The target was bacterial 5-hydroxyisourate hydrolase: MSKISTHALDLTRGRPAAGLGVRLLHQGKLLTEITTNADGRSEAPLALDPATGDYQIEFSVGPYYRQLGIDSPFLETVPIAFRVTAGESYHIPLSFTPWAYSTYRGS

The starting binder was a 114-residue nanobody: QVQLVESGGGLVQAGGSLRLSCAASGSIDGYAVYGWYRQAPGKQRELVAAIIGGGIPIYADSVKGRFTLSRDNAKNTVYLQMNSLKPEDTAVYYCNVLDEGGYWGQGTQVTVSS

Predicted complex (target, then binder):
Amino acid sequence: MSKISTHALDLTRGRPAAGLGVRLLHQGKLLTEITTNADGRSEAPLALDPATGDYQIEFSVGPYYRQLGIDSPFLETVPIAFRVTAGESYHIPLSFTPWAYSTYRGS
Amino acid sequence: QVQLVESGGGLVQAGGSLRLSCAASGSIDGYAVYGWYRQAPGKQRELVAAIIGGGIPIYADSVKGRFTLSRDNAKNTVYLQMNSLKPEDTAVYYCNVLDEGGYWGQGTQVTVSS
Repeated sequence: MSKISTHALDLTRGRPAAGLGVRLLHQGKLLTEITTNADGRSEAPLALDPATGDYQIEFSVGPYYRQLGIDSPFLETVPIAFRVTAGESYHIPLSFTPWAYSTYRGS
Repeated sequence: QVQLVESGGGLVQAGGSLRLSCAASGSIDGYAVYGWYRQAPGKQRELVAAIIGGGIPIYADSVKGRFTLSRDNAKNTVYLQMNSLKPEDTAVYYCNVLDEGGYWGQGTQVTVSS
């Protein structure tokens, strides 16, 4: 069973990003909206057996830092667009500060 | 279960250089984030630099162009080369490995005299 998953890492505080809003869109339409758990992950995969097509994960970095009392005047919503081939799994983590982020296709 | 040992701190004059090392032991995910943080007296701990796996390092604005983060995956060791040091770089420097949770070293003091 293939999946789309994520893992959010708060580099400002050096810990997993708990309480980060994450949205998964397929061809512009919202499929899933979650808040990350204590480990910086979703409790369930963002999608199971995703269809082939264009996807975007949106990370609400601005609101996340503001709820912690940390100024975040630059990054607000971080979008990561990617293509999916049905039958393949995609792990799309995010490591971020208010000013920079990094992602890659993980395992 | 991860242990981190920092070394390379010390006293240096402004304009000088230091190289910090952080040796990690234990089982570490190949995609873990390695980072250096610092805490000056009376201030909150702040990110200095971090790197994911083989990716491009992220640096705090205050150290860009002066500090270089590198990683030796074979030795599970990250290095922070600190050039053109300024008195405001004075702090305890902590190594961090961010995986499922976060692991912190005990810190190494860097003091930059004017």

The site comprised target strand residues His7, Leu9, Asp10, Gly14, Arg15, Pro16, Ser95, Thr97 and Ser102, and loop residues Leu11, Thr12, Arg13, Asp39, Arg41, Pro93 and Tyr104. At the outset, binder Val33, Leu47 and Ala50 gathered around target Leu11, and binder Tyr37 hydrogen-bonded to the target backbone at Leu11 and Gly14. From the binder's CDR3, Leu98 lay across target Leu9, Gly14, Arg15 and Pro16, while Glu100 paired with target Arg41.

All structures and binding effects described here were computed, not measured. Residues are numbered sequentially along each chain, not by an antibody scheme. Each mutant was built on and compared with the working design, the best obtained up to that point.

## Mutant 1: Ala32→Glu and Gly102→Ala

Binder Ala32, in CDR1, had no stable contact, and Gly102, in CDR3, only grazed target Gly14. The mutant came out far ahead in the prediction and became the working design. Glu32 lay against target His7 and Leu9 and hydrogen-bonded to His91, while Ala102 met target Arg15. Both larger side chains plausibly reached unused surface, although their contributions could not be separated here.

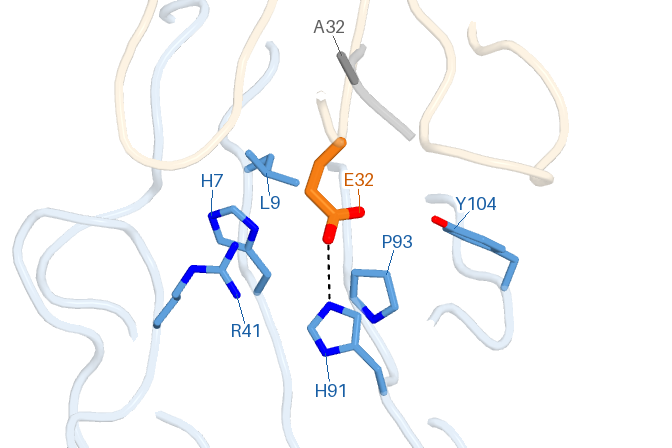
Ala32→Glu, with the old side chain in gray, the new one in orange and target residues, including His7, Leu9 and His91, in blue. Here and below, any dashes link polar atoms that lie close in one sampled model; the text counts only contacts that most of the models share.

## Mutant 2: Ala50→Leu and Ala102→Phe

Binder Ala50, in CDR2, rested on target Leu11, and Ala102 on target Arg15. Enlarging both was predicted to be strongly deleterious. Leu50 kept the same partner and Phe102 spread over target Leu9, Leu11, Gly14 and Arg15, but the binder shifted and its Glu32 lost target His7, Leu9 and His91. The added bulk may have levered CDR1 away.

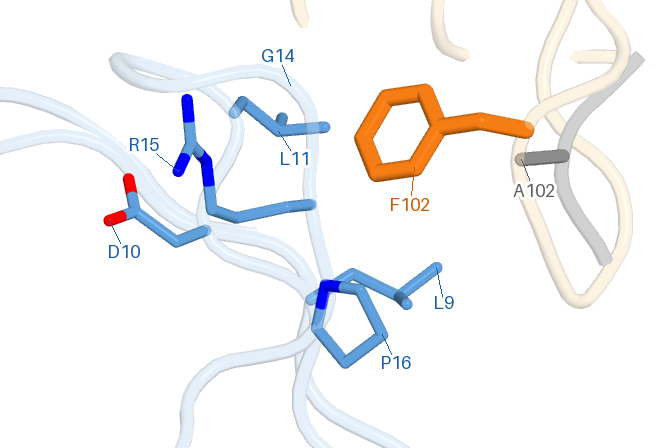
Ala102→Phe near target Leu9, Leu11, Gly14 and Arg15, with the old binder superimposed on the new pose.

## Mutant 3: Glu32→His and Gly53→Met

Binder Glu32 engaged target His7, Leu9 and His91, whereas Gly53, in CDR2, merely brushed target Tyr104. This mutant came out behind in the prediction. His32 found no lasting partner and Met53 added no packing. Binder Tyr31 gained target Leu9, Pro93 and Ser95, but binder Ile52 lost Pro93, Leu94 and Ser95. Histidine may be a poor substitute for a carboxylate beside the target's own histidines, though either mutation could have been responsible.

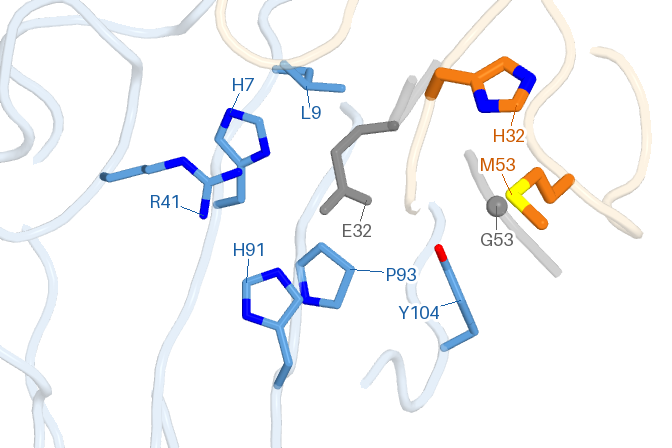
Glu32→His and Gly53→Met with target His7, Leu9, His91 and Tyr104.

## Mutant 4: Gly54→Val and Gly101→Gln

These binder glycines were peripheral, with Gly54 skimming target Tyr104 and Gly101 skimming target Pro16. Replacing them was predicted to be deleterious. Val54 packed against target Tyr104, and Gln101 remained marginal. The contacts did not explain the loss, which might instead reflect a need for glycine's backbone freedom in one of the loops.

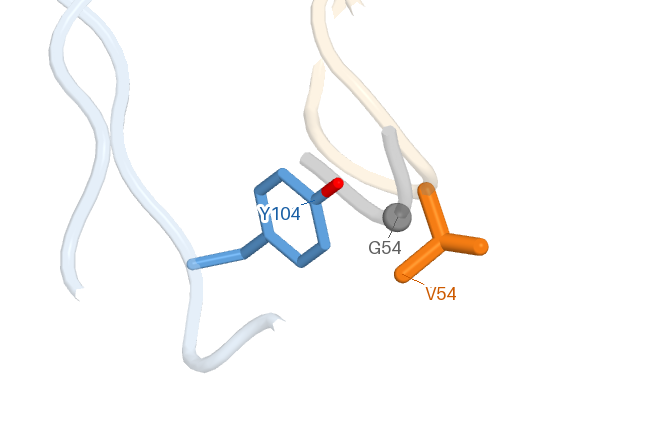
Gly54→Val beside target Tyr104.

## Mutant 5: Ile52→Tyr and Asp99→Trp

In the binder's CDR2, Ile52 covered target Pro93, Leu94, Ser95, Ser102 and Tyr104. In CDR3, Asp99 made a backbone hydrogen bond with target His7 and a salt bridge with Arg41. The prediction placed the mutant far behind. Tyr52 touched target Leu9, Pro93 and Tyr104, Trp99 scarcely reached His7, and binder Glu32 lost Leu9 and His91. The large rings probably fitted poorly, and a charge pair had also been removed.

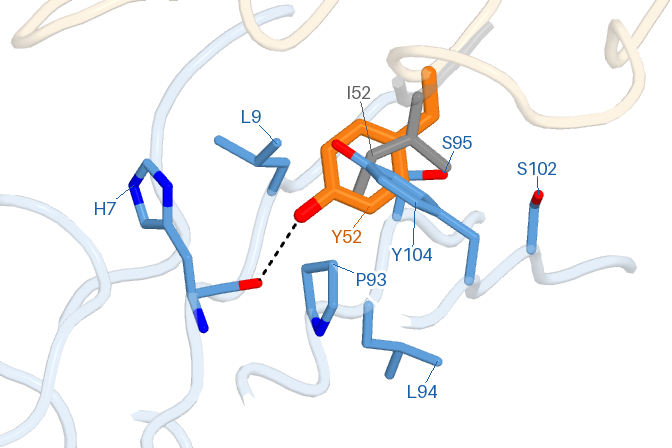
Ile52→Tyr among target Leu9, Pro93, Ser95 and Tyr104.

## Mutant 6: Val33→Ile and Gly53→Ile

Binder Val33, in CDR1, sat on target Leu9 and Leu11, with Gly53 at the edge of target Tyr104. The pair of mutations was predicted to be strongly deleterious. Ile33 retained both leucines, but Ile53 made no stable contact. Binder Glu32 lost its bond to target His91, and binder Ile52 withdrew from target Leu94 and Ser95, suggesting that the extra bulk disturbed neighbouring residues.

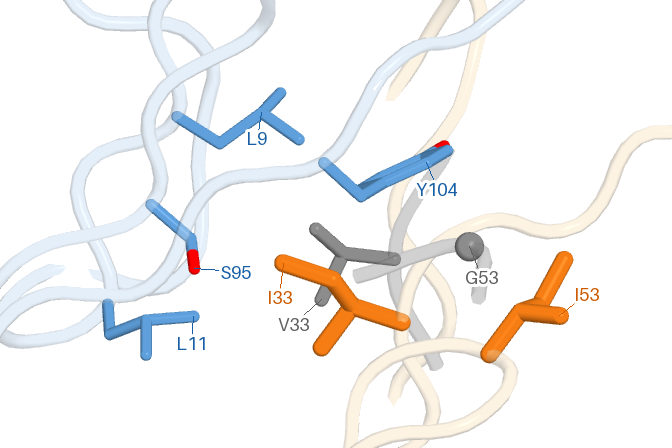
Val33→Ile and Gly53→Ile with target Leu9, Leu11, Ser95 and Tyr104.

## Mutant 7: Ile58→Tyr and Glu100→Asp

Binder Ile58, in CDR2, contacted target Leu11, Ala100, Tyr101 and Ser102. Binder Glu100 formed a salt bridge with target Arg41 while lying against the similarly charged Asp39. The mutant came out ahead in the prediction, and both mutations were carried forward. Asp100 preserved the same interactions on a shorter side chain, whereas Tyr58 had no persistent contact and binder Glu32 lost its bond to target His91. The contacts offered no clear reason for the gain.

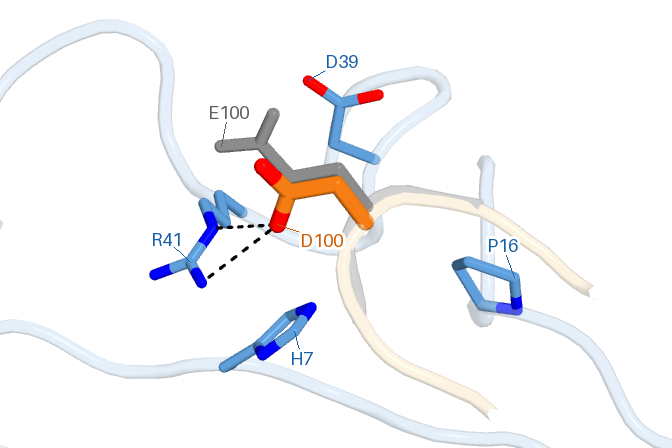
Glu100→Asp beside target Asp39 and Arg41.

## Mutant 8: Glu32→Ala

In the new working design, binder Glu32 packed against target Leu9. Reverting it alone was predicted to be strongly deleterious. Ala32 made no lasting contact, and binder Ile52 lost target Ser102, although binder Tyr31 regained target Tyr104. This isolated the value of the glutamate, which presumably supplied both reach and a polar tip suited to the nearby target histidines.

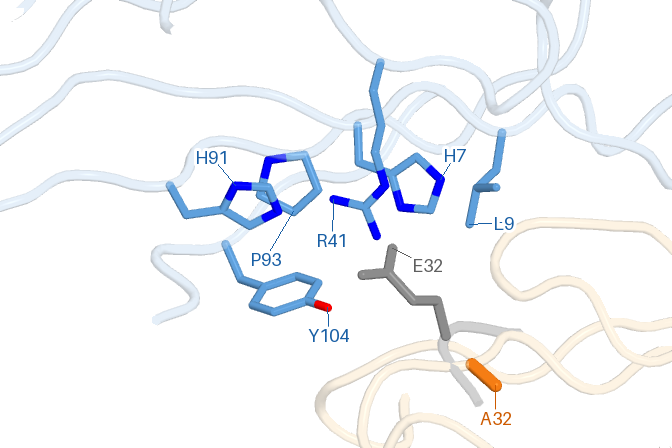
Glu32→Ala near target His7, Leu9 and His91.

## Mutant 9: Gly53→Leu and Asn96→Arg

Binder Gly53 lightly touched target Tyr104, as Asn96 in CDR3 did target Gly14. This mutant fell far behind in the prediction. Arg96 packed against target Gly14 and bonded to its backbone, while Leu53 stayed peripheral. However, binder Glu32, Val33 and Leu98 lost target Leu9, Leu11 and Arg15, respectively. The new bond seemed insufficient to offset the rearranged packing.

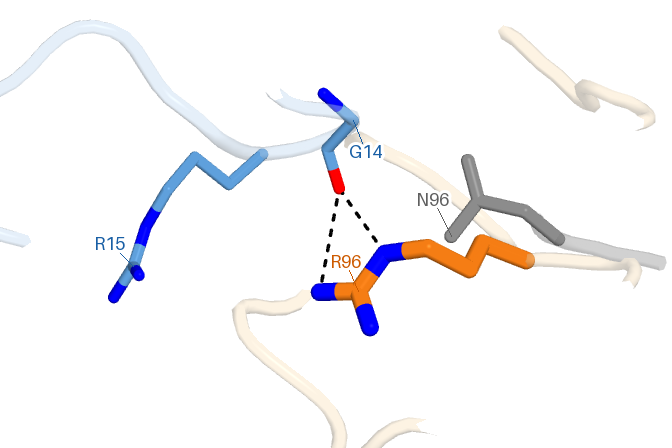
Asn96→Arg beside target Gly14 and Arg15.

## Mutant 10: Gly53→Met

Binder Gly53, with its glancing approach to target Tyr104, was now changed alone. The mutation was predicted to be deleterious, even though Met53 gained a backbone hydrogen bond with that tyrosine. No lost contact accounted for this, so the cost may have lain in the conformation of CDR2, since glycine permits backbone angles that strain other residues.

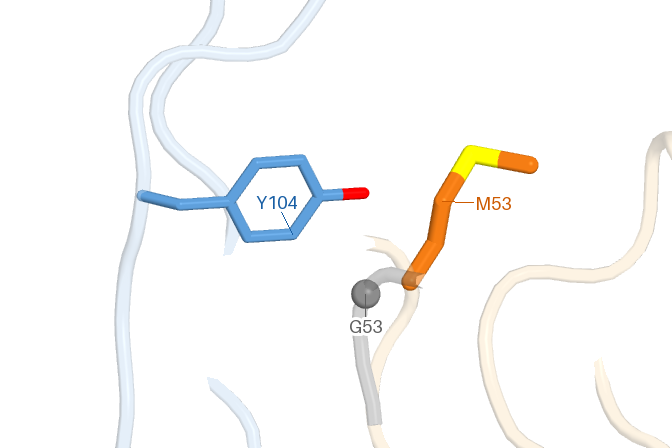
Gly53→Met next to target Tyr104.

## Mutant 11: Asp100→Trp

Binder Asp100 lay against target Asp39 and formed a salt bridge with Arg41. With tryptophan there, the design came out far behind in the prediction. Trp100 packed against both target residues, and binder Asp99 took up a salt bridge to Arg41. Neither apparently compensated for losing a compact acid at position 100.

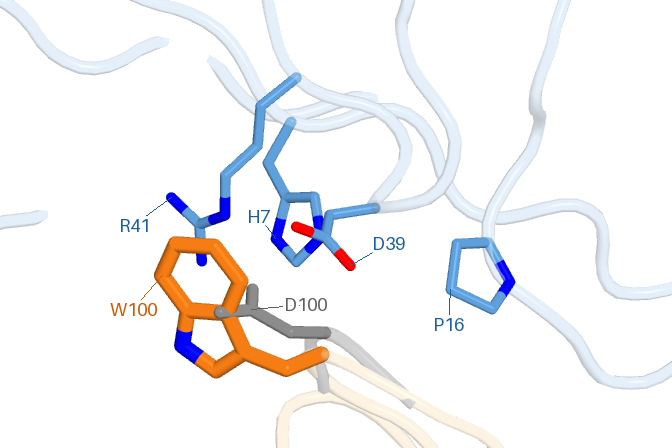
Asp100→Trp with target His7, Pro16, Asp39 and Arg41.

## Mutant 12: Glu32→Ala and Gly53→Lys

Binder Glu32 rested on target Leu9, and Gly53 grazed target Tyr104. The combined change was predicted to be strongly deleterious. Neither new residue held a stable contact, although binder Tyr31, Val33 and Ala50 gained packing. Because Glu32→Ala had been very costly by itself, the effect of the lysine could not be judged.

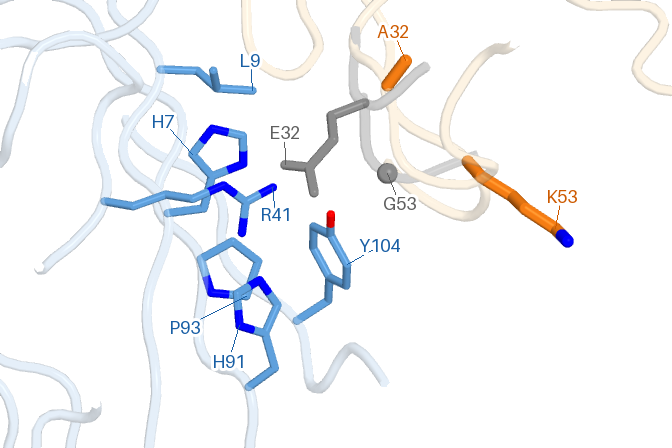
Glu32→Ala and Gly53→Lys with target His7, Leu9, His91 and Tyr104.

## Mutant 13: Gly53→Met and Asp100→Arg

Binder Gly53 bordered target Tyr104, while Asp100 contacted target Asp39 and paired with Arg41. The prediction left this mutant far behind. Met53 gained packing and a backbone hydrogen bond with target Tyr104. Arg100 touched target Asp39 but formed no salt bridge with it, and the pairing with Arg41 disappeared. Since Gly53→Met alone had cost less, the charge reversal probably deepened the loss.

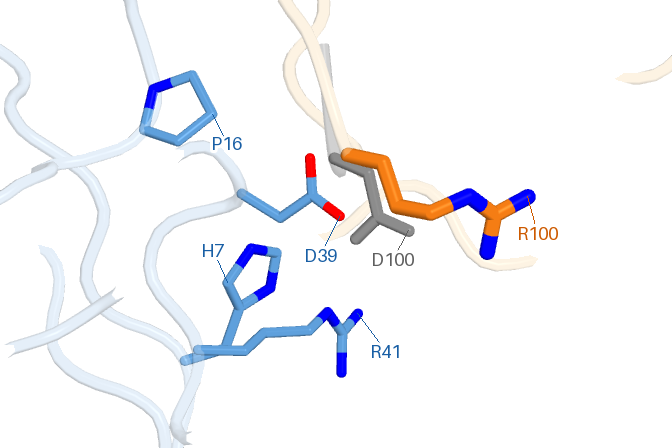
Asp100→Arg near target Asp39 and Arg41.

## Mutant 14: Asp99→Leu and Asp100→Asn

By this stage binder Asp99 only skirted target His7, Leu9, Pro16 and Asp39, and Asp100 held the salt bridge to target Arg41. Removing both acids was predicted to be strongly deleterious. Leu99 hardly reached target His7, and Asn100 hydrogen-bonded to Arg41. Asparagine is close to aspartate in size, so the result pointed to a need for negative charge, although the leucine may also have contributed.

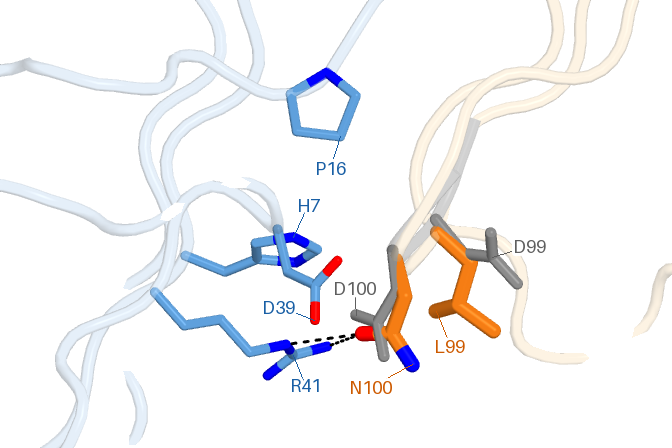
Asp99→Leu and Asp100→Asn with target His7, Pro16, Asp39 and Arg41.

## Mutant 15: Leu98→Phe

Binder Leu98, in CDR3, lay on target Leu9, Gly14 and Arg15. The mutation was predicted to be beneficial and entered the working design. Phe98 kept those partners and extended to target Leu11. Binder Asn96 settled onto target Gly14 and binder Asp100 hydrogen-bonded to target His7, while binder Ile52 lost target Ser102. The flat ring likely covered the leucines and the exposed glycine backbone more completely.

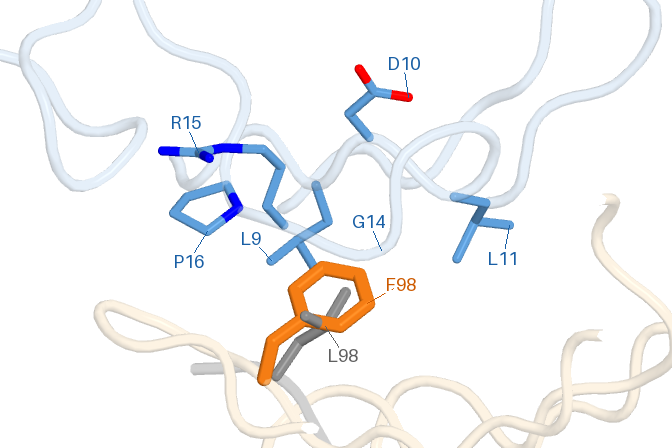
Leu98→Phe with target Leu9, Leu11, Gly14 and Arg15.

## Mutant 16: Ile52→Leu and Gly53→Val

Binder Ile52 now contacted target Leu11 and Ser95, and Gly53 still brushed target Tyr104. The mutant came out behind in the prediction. Leu52 exchanged its partners for target Tyr104, with which Val53 made a backbone hydrogen bond, while binder Ile56 lost that tyrosine. CDR2 appeared to have traded useful packing for a poorer arrangement, though neither mutation could be singled out.

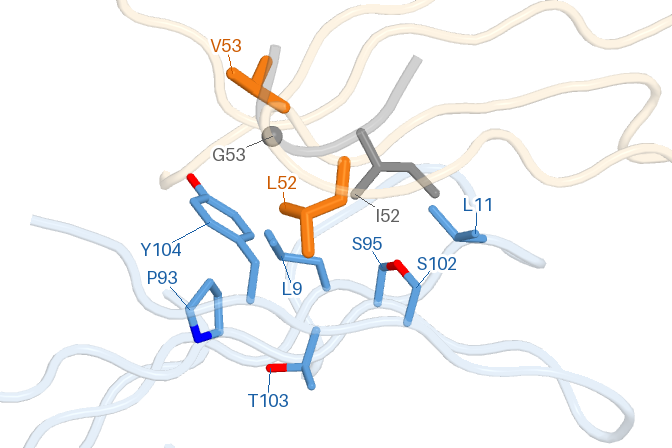
Ile52→Leu and Gly53→Val near target Leu11, Ser95 and Tyr104.

## Mutant 17: Tyr58→Ile

Binder Tyr58 had no persistent partner on the target. Restoring isoleucine was predicted to be strongly deleterious. Ile58 regained target Leu11, Ala100 and Tyr101, and some contacts formed elsewhere, but binder Leu47 and Ile52 lost target Leu11 and binder Ile56 lost target Tyr104. The tyrosine may therefore have acted indirectly, by influencing how its neighbours met the target.

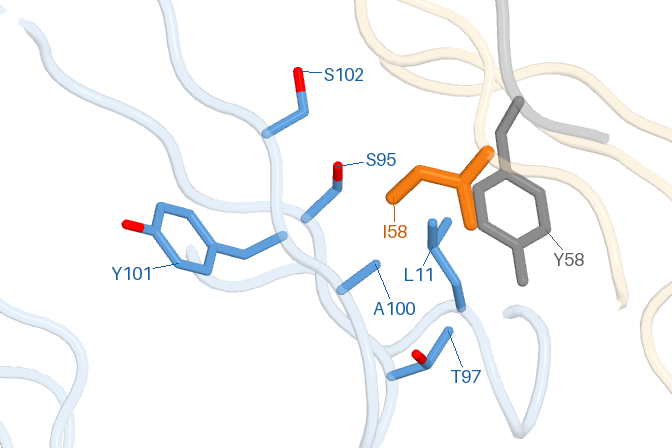
Tyr58→Ile with target Leu11, Ala100 and Tyr101.

## The resulting design and its interface

The best design overall combined Ala32→Glu, Ile58→Tyr, Leu98→Phe, Glu100→Asp and Gly102→Ala, and came out far ahead of the starting nanobody in the prediction, with a confidently modelled interface.

Its sequence was: QVQLVESGGGLVQAGGSLRLSCAASGSIDGYEVYGWYRQAPGKQRELVAAIIGGGIPYYADSVKGRFTLSRDNAKNTVYLQMNSLKPEDTAVYYCNVFDDGAYWGQGTQVTVSS

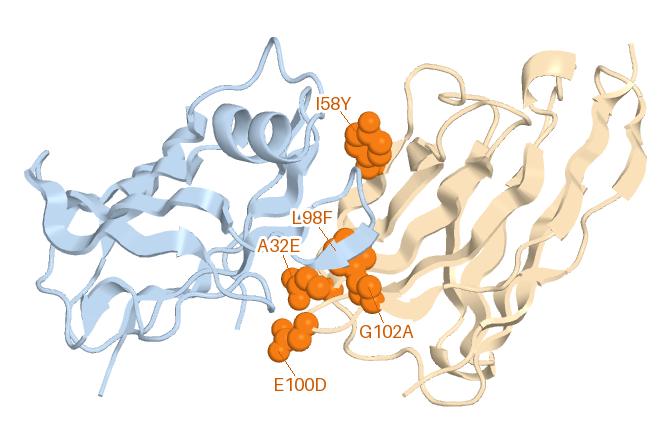
The whole final complex, with the target in pale blue, the binder in pale orange and side chains that differ from the start as orange spheres.

The predictions favoured a hydrophobic cover over target Leu9, Leu11 and Gly14, supplied by binder Val33, Leu47, Ile52, Trp104 and an aromatic ring at position 98. Binder Tyr37 and Asn96 hydrogen-bonded to the adjoining target backbone, while binder Ile56 met target Tyr104 and the small Ala102 met target Arg15. Beside this core, the predictions favoured acids: a glutamate at binder position 32, long enough to reach target Leu9 and ultimately to hydrogen-bond to Tyr104, and an aspartate at position 100, facing target Arg41. They also preferred tyrosine to isoleucine at binder position 58, despite its lack of direct contact.

The changes to avoid, by the same predictions, were removing either acid and replacing binder Gly53, although only methionine was tested alone there. Added bulk at binder positions 33, 50, 52, 54, 96, 99 and 101, or beyond alanine at 102, was disfavoured only in paired mutations and is less firmly implicated. New contacts were often insufficient in themselves, and the predictions favoured designs that covered the target leucines while keeping both acids and the CDR2 glycines.